Student: The target is the chaperone NapD from Ferrimonas, possibly just one domain of it: MEHEYHVVSLVVHANPDKHQLVVEQLQQLSGAELVTHTKEHKYVVVIEGSTRQQVLDGIEAVQAMNGIVSTTLAYHQVDQLDSENAA

The starting binder is an antibody Fv: VH: EVQLVESGGGLVKPGGSLRLSCAASGFTLNGYAMHWVRQAPGKGLEWVSSILVLLDLTYYADSVKGRFTISRDNSGNSLFLQMNSLRVEDTAVYYCARQPLPIGLRPPRTYSFNWGQGTLVTVSS VL: QSVLTQTPSASGTPGQRVTISCSGSRSNIGDYKVYWFQQFPGAAPQLLIYRNNNRPSGVPARFSGSKSDTSASLAISGLRSEDEAHYYCAATDSSEGFFVFGGGTKVTVL

Backbone model:
Amino acid sequence: MEHEYHVVSLVVHANPDKHQLVVEQLQQLSGAELVTHTKEHKYVVVIEGSTRQQVLDGIEAVQAMNGIVSTTLAYHQVDQLDSENAA
Amino acid sequence: EVQLVESGGGLVKPGGSLRLSCAASGFTLNGYAMHWVRQAPGKGLEWVSSILVLLDLTYYADSVKGRFTISRDNSGNSLFLQMNSLRVEDTAVYYCARQPLPIGLRPPRTYSFNWGQGTLVTVSS
Amino acid sequence: QSVLTQTPSASGTPGQRVTISCSGSRSNIGDYKVYWFQQFPGAAPQLLIYRNNNRPSGVPARFSGSKSDTSASLAISGLRSEDEAHYYCAATDSSEGFFVFGGGTKVTVL
Repeated sequence: MEHEYHVVSLVVHANPDKHQLVVEQLQQLSGAELVTHTKEHKYVVVIEGSTRQQVLDGIEAVQAMNGIVSTTLAYHQVDQLDSENAA
Repeated sequence: EVQLVESGGGLVKPGGSLRLSCAASGFTLNGYAMHWVRQAPGKGLEWVSSILVLLDLTYYADSVKGRFTISRDNSGNSLFLQMNSLRVEDTAVYYCARQPLPIGLRPPRTYSFNWGQGTLVTVSS
Repeated sequence: QSVLTQTPSASGTPGQRVTISCSGSRSNIGDYKVYWFQQFPGAAPQLLIYRNNNRPSGVPARFSGSKSDTSASLAISGLRSEDEAHYYCAATDSSEGFFVFGGGTKVTVL
């Protein structure tokens, strides 16, 4: 039984002319959230999932999005979700 | 358990400076978004500043840009807000908060946006 | 002032459904997910809803959030006297740098 929780942060550079398209694509990607962005069209995106593969698939989906120039993986961590016996 | 304890508030004259601290325990600041949010007496919440520590990204509300600086202690687990050129309208309770969507870190059971108890800053002649 | 516009007050009797609205724009609620905070008098705010419609552990199911276009709503079904508090919506806004908060809604239980 898988009880792991995976989270990864991306800094995503996007084509400035495609901001709305990038946002729409991110909203459709399960487990992803656009957290904030800078004036230079860098986006801070969090991808989470219950398996490592779901998170990896999410990263690849972001990298393939129309309007994405580059993606930098900032952080990756595995969490384990416990039952009610956790602290 | 996650705890955030603000300190450094007090009475200061307009034009003065004050440094707020937020001591964090139960987690490390790296990999989280940390926020300062203020609330003037009888008013609503107003975002002030944020830092994404690992990414070295800082953000400021227009009302404080150029006057306030958010930072963290490299060897400790504390967040700071340096407030310069204070104005009467900066009078508020200042809260430190941790965003529940940590960049790369596990939440304990569920996402929570953790808040400290706040520290009062009064700017008055 | 408040980029997100909330109704300033709402009221109901115990057991009723109360809905709180939060109006924004494409640059905030349209593009970013919405958070709701509950604040009791004299206390710090607490997270009530994250990412539009998710409840953190410990938040009763009678609280629900939703989002449509550039507006968000918080509904309290089965209103209880302990629900009397201020409620704030929040979202990232691309022109403001990070979070913006609504002006708050005071919920009164009659």

Where does it sit?

Tutor: Across the target's strands, including E33 to H37, and against a helix bearing H19, V23 and Q27. All structures and outcomes here are a model's predictions, plausible but untested. Binder residues carry HC or LC for heavy or light chain, numbered sequentially; unprefixed residues are the target's.

Student: The first step is HC L52→E with LC D31→L. The leucine rests on V44; the aspartate hydrogen-bonds to H19 and Q27 and touches V23.

Tutor: The pair ranks worse, with no reliable pose. Placing charge against valine or losing the bond to H19 could be responsible.

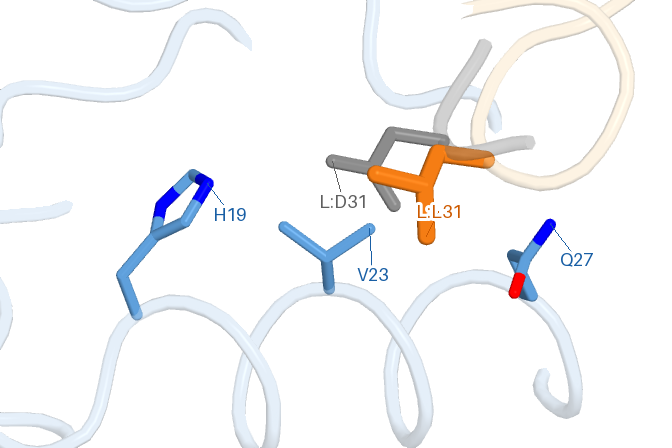
LC D31→L near H19, V23 and Q27, with the old side chain gray, the new orange and the target blue. Only one of the repeated predictions is pictured each time, with dashes for its possible hydrogen bonds; a bond that most other predictions lack is treated as absent in the text.

Student: What about HC L55→F and HC Y111→G? The leucine contacts V11; the tyrosine grazes Y5 and E48.

Tutor: Computed binding is about unchanged. The phenylalanine reaches V11, V44 and A74, but the pose shifts and LC G97 loses its backbone bond to T36, perhaps offsetting that gain.

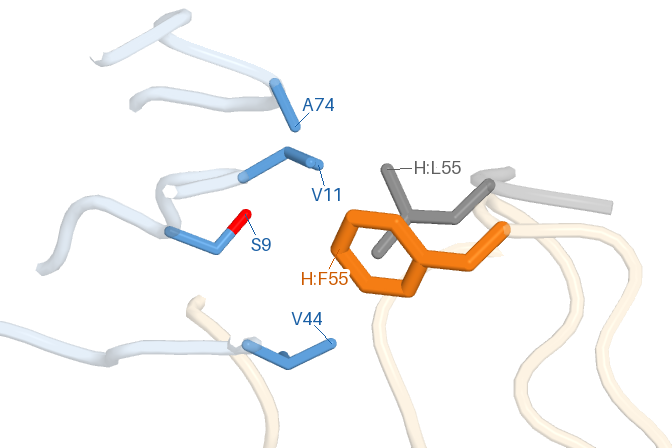
HC L55→F beside V11, V44 and A74.

Student: Next come HC L101→R and LC Y32→W. The leucine brushes V46; the tyrosine lies along L34, V35 and T36, hydrogen-bonding to H37.

Tutor: Predicted affinity falls, and no convincing pose emerges. Tryptophan lacks tyrosine's hydroxyl, and arginine may suit V46 poorly.

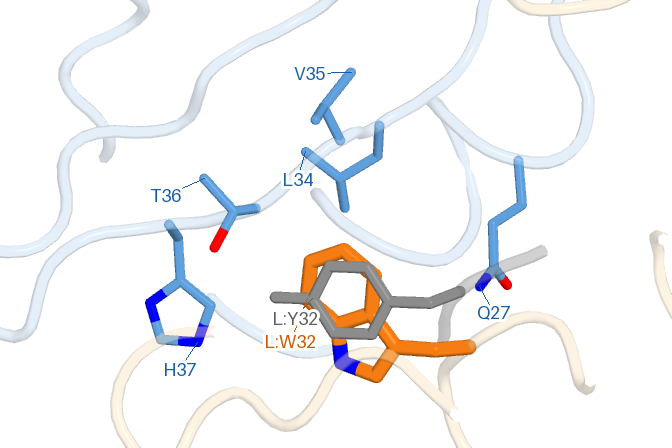
LC Y32→W beside L34 through H37.

Student: And HC P102→V alone? This CDR-H3 proline only skims V7.

Tutor: Computed binding goes up sharply, making this the parent sequence. In a shifted pose, the valine packs against V46 and E48, HC I103's backbone bonds to E48, HC L101 meets V46 and HC L52 meets V35. Some CDR-L1 contacts are lost. Removing proline's constraint probably lets CDR-H3 settle against the strand.

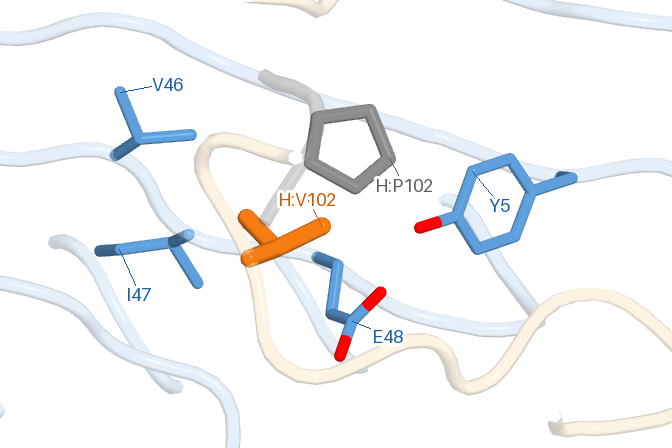
HC P102→V near V46 and E48, with the old binder overlaid on the new pose.

Student: Suppose HC V102→I alters that contact with V46 and E48, while LC Y32→Q replaces the ring against L34, T36 and H37?

Tutor: That ranks far worse, without a dependable pose. Losing the aromatic surface is a plausible cause, though the larger isoleucine cannot be cleared.

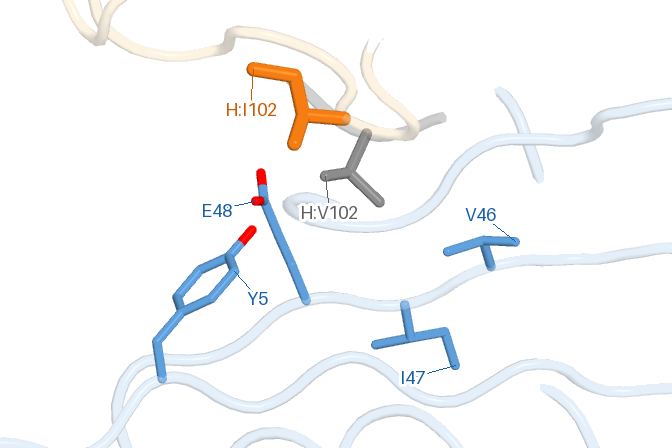
HC V102→I near V46 and E48, overlaid on the earlier pose.

Student: How about HC I103→H with LC G30→Y? The isoleucine's backbone bonds to E48; the glycine hardly reaches Q27.

Tutor: They are expected to reduce affinity. The histidine packs on E33 and E48 without that bond, and HC L101 leaves V46. The tyrosine merely grazes Q20 and Q27, apparently compensating little.

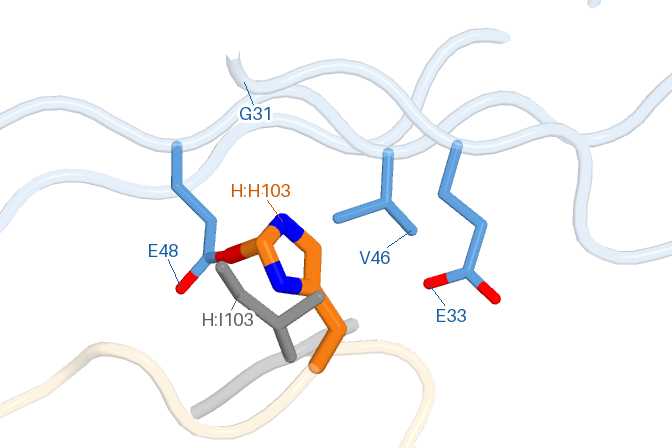
HC I103→H near E33, V46 and E48, with the old binder overlaid on the new pose.

Student: Then HC V102→W, at the V46 and E48 contact, and LC K33→R, at a salt bridge with E33?

Tutor: The variant is inferior by the score. Arginine keeps the bridge, but tryptophan contacts V7 instead. HC I103 and HC P108 gain contacts, while HC R106 loses Y5 and its salt bridge to D79. The bulky ring may rearrange the loop.

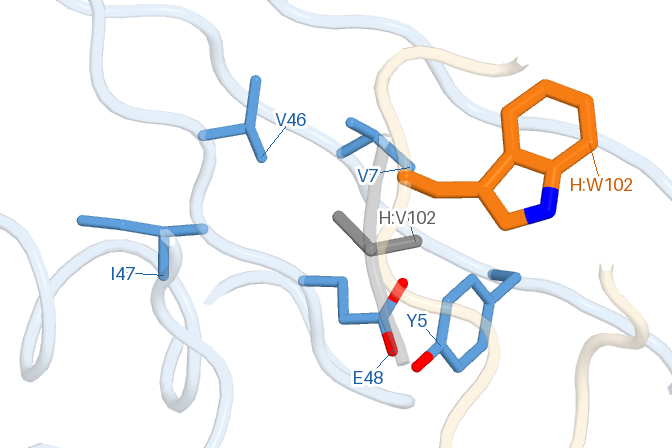
HC V102→W among V7, V46 and E48.

Student: What if HC I103→H accompanies HC L105→I? Both old residues bond to E48 through their backbones, and the leucine also packs there.

Tutor: Predicted affinity holds roughly level. Histidine keeps the bond this time, so it need not disrupt it. The new isoleucine loses its bond but packs against Y5, E48 and G49, perhaps an even trade.

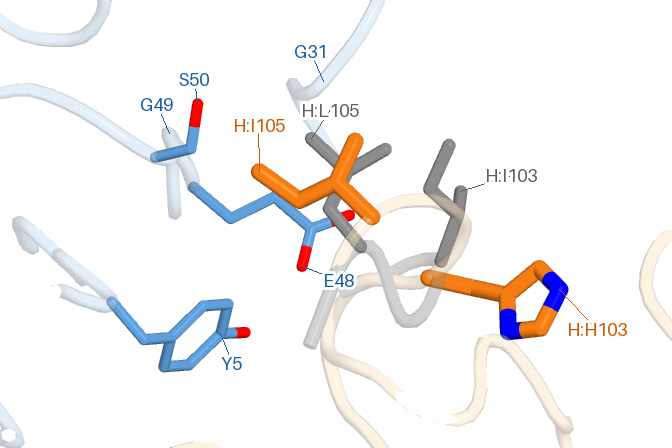
HC L105→I and HC I103→H near Y5, E48 and G49.

Student: LC F98 covers V35 and T36. What does LC F98→K do?

Tutor: Computed binding drops steeply, and the model cannot place the binder reliably. This lone substitution suggests the uncharged patch favors a nonpolar ring over a flexible, charged chain.

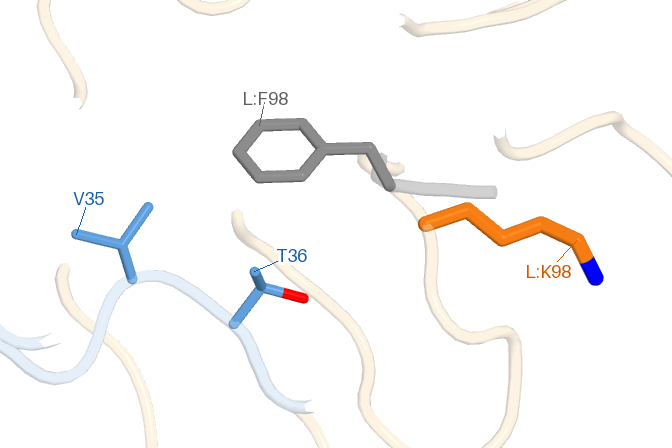
LC F98→K beside V35 and T36.

Student: And LC F98→P at that patch, with HC L105→P at the E48 contact?

Tutor: The design ranks much worse, with no trustworthy pose. Losing the phenylalanine again could suffice, so this says little about HC P105.

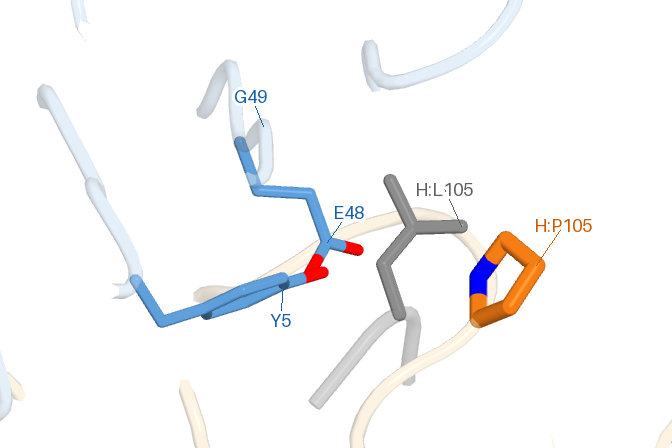
HC L105→P near Y5, E48 and G49.

Student: Next are HC N30→Q and HC P107→L. The asparagine brushes Y75 and Q77; the proline rests on L81.

Tutor: Predicted affinity falls a long way. Neither replacement holds a steady contact, and HC R106 stops packing on D79, although HC L105 gains Y5. The proline may help shape this loop.

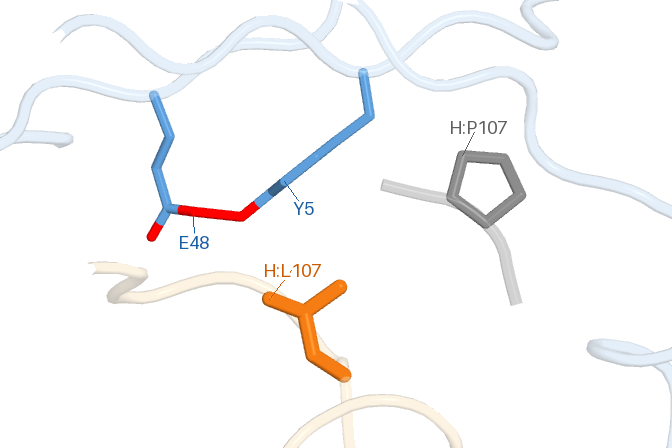
HC P107→L with Y5 and E48, the old binder overlaid on the new pose.

Student: What of HC L57→G and HC R109→W? The leucine lightly touches V44; the arginine has no stable contact.

Tutor: By the score, that is far inferior. Glycine makes no steady contact and tryptophan only grazes N85. The pose shifts, and despite gains at V11 and LC Y32, HC L52 loses V35 and HC V102 loses V46 and E48, which likely matters more.

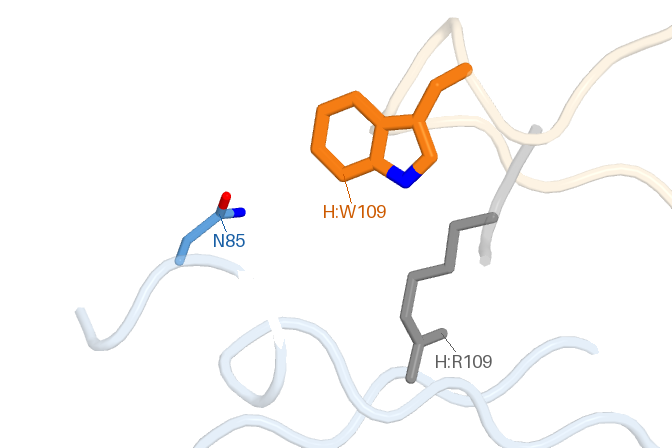
HC R109→W near N85, with the old binder overlaid on the new pose.

Student: Now HC L54→H, where leucine packs against Y75, joins HC L105→P, where leucine packs on and bonds to E48.

Tutor: Predicted affinity rises, and both enter the parent sequence. Histidine keeps Y75, proline packs on Y5 and L81, and HC G104's backbone bonds to Y5. HC V102 loses V46, and HC R106 loses packing on Y5 and D79. Proline may set a useful turn, though histidine could share the credit.

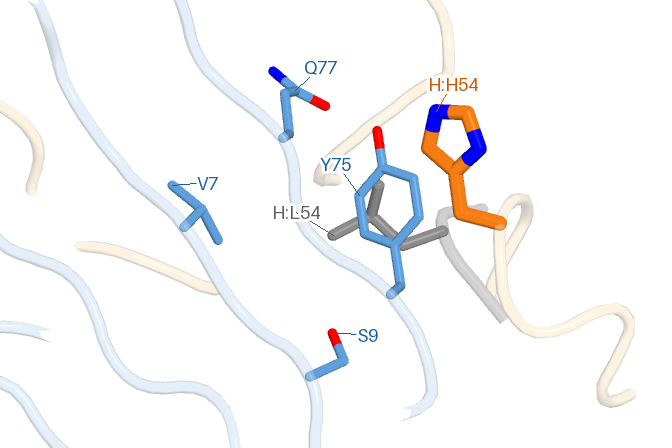
HC L54→H among V7, S9, Y75 and Q77.

Student: How do LC S94→G and LC F99→W fare? The serine touches and hydrogen-bonds to H37; the phenylalanine has no lasting target contact.

Tutor: They rank better and are carried forward. Glycine only skims T36 through K39, tryptophan makes no steady contact, and LC D31 gains a backbone bond to Q27. These contacts do not clearly explain the improvement.

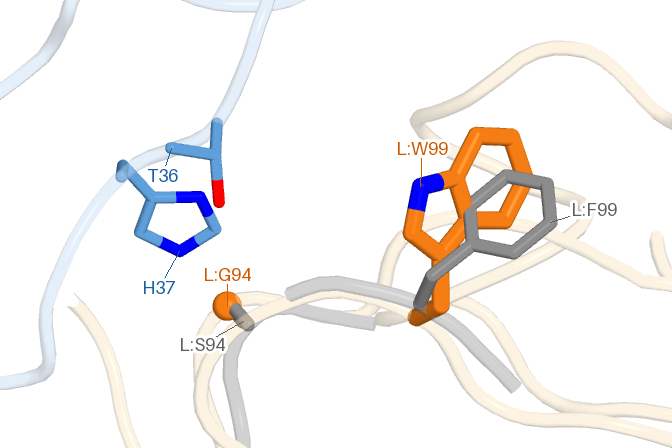
LC S94→G and LC F99→W, with T36 and H37.

Student: And HC Y59→H with HC P105→R? The tyrosine lies against T36, the proline against Y5 and L81.

Tutor: Computed binding goes down substantially. Histidine barely reaches T36, arginine barely reaches Y5, and LC K33 loses its salt bridge to E33. Looser packing at both sites is a likely reason.

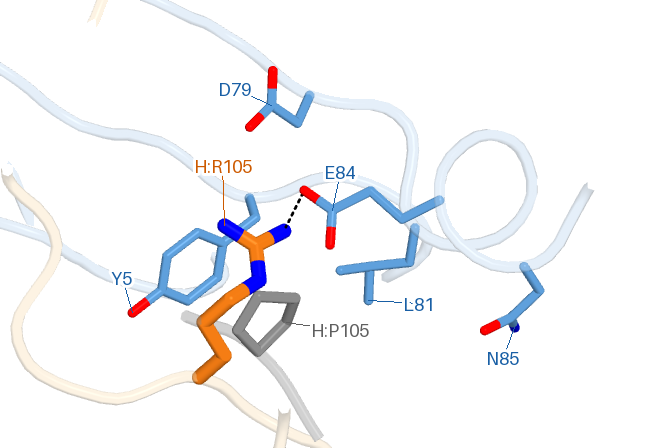
HC P105→R near Y5, D79 and L81.

Student: What about HC G31→P and HC R109→Y? The glycine has no steady contact; the arginine now brushes A87.

Tutor: The pair is expected to enhance affinity and is kept. Proline packs against V7 and Y75, and tyrosine against L81. Both cover hydrophobic surface, so either may contribute.

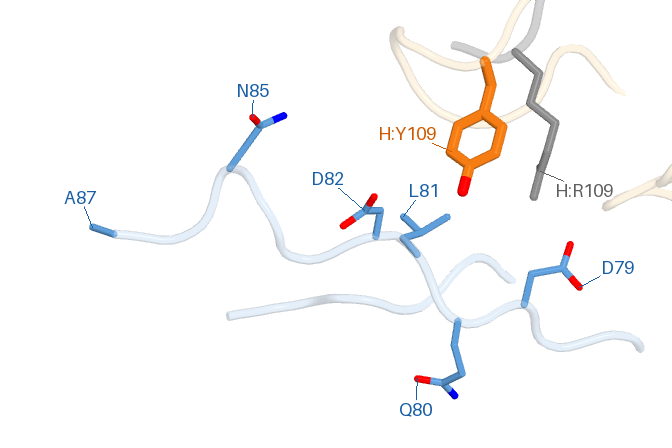
HC R109→Y near D79, L81 and A87.

Student: Which design comes out best?

Tutor: This last one, which ranks far better than the start and has a confidently predicted interface. It carries HC G31→P, HC L54→H, HC P102→V, HC L105→P, HC R109→Y, LC S94→G and LC F99→W: VH: EVQLVESGGGLVKPGGSLRLSCAASGFTLNPYAMHWVRQAPGKGLEWVSSILVHLDLTYYADSVKGRFTISRDNSGNSLFLQMNSLRVEDTAVYYCARQPLVIGPRPPYTYSFNWGQGTLVTVSS VL: QSVLTQTPSASGTPGQRVTISCSGSRSNIGDYKVYWFQQFPGAAPQLLIYRNNNRPSGVPARFSGSKSDTSASLAISGLRSEDEAHYYCAATDGSEGFWVFGGGTKVTVL

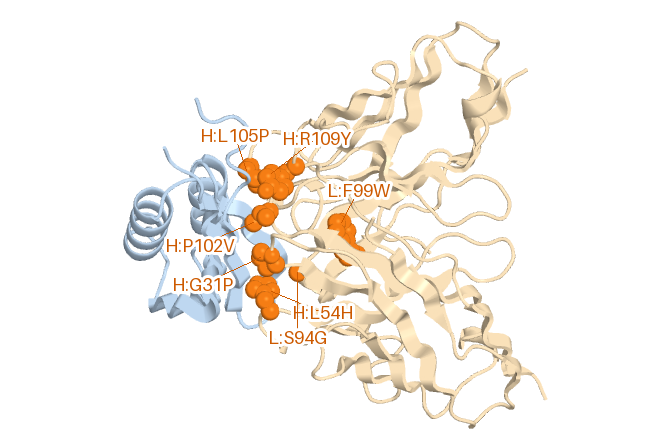
The final complex, with the target pale blue, the binder pale orange and changed side chains as orange spheres.

Student: So what does this target want?

Tutor: The predictions favor nonpolar cover across its strands: HC L52, HC L55 and HC L101 over V35, V44 and V46, and HC P31 over V7 and Y75. They favor aromatic rings around T36, from HC Y59, LC Y32 and LC F98.

In CDR-H3, they favor compact HC V102, backbone bonds from HC I103 and HC G104 to E48, and HC P105 and HC Y109 against L81. Polar partners complete the modelled interface: HC H54 for S9, LC D31 for H19, and positively charged LC K33 and LC R51 for E33.

The clearest single-substitution lessons are to prefer valine over proline at HC 102 and avoid lysine at LC 98. Paired substitutions argue more tentatively against charge at HC 52, HC 101 or HC 105, extra bulk at HC 102, and replacing LC Y32 or HC P107.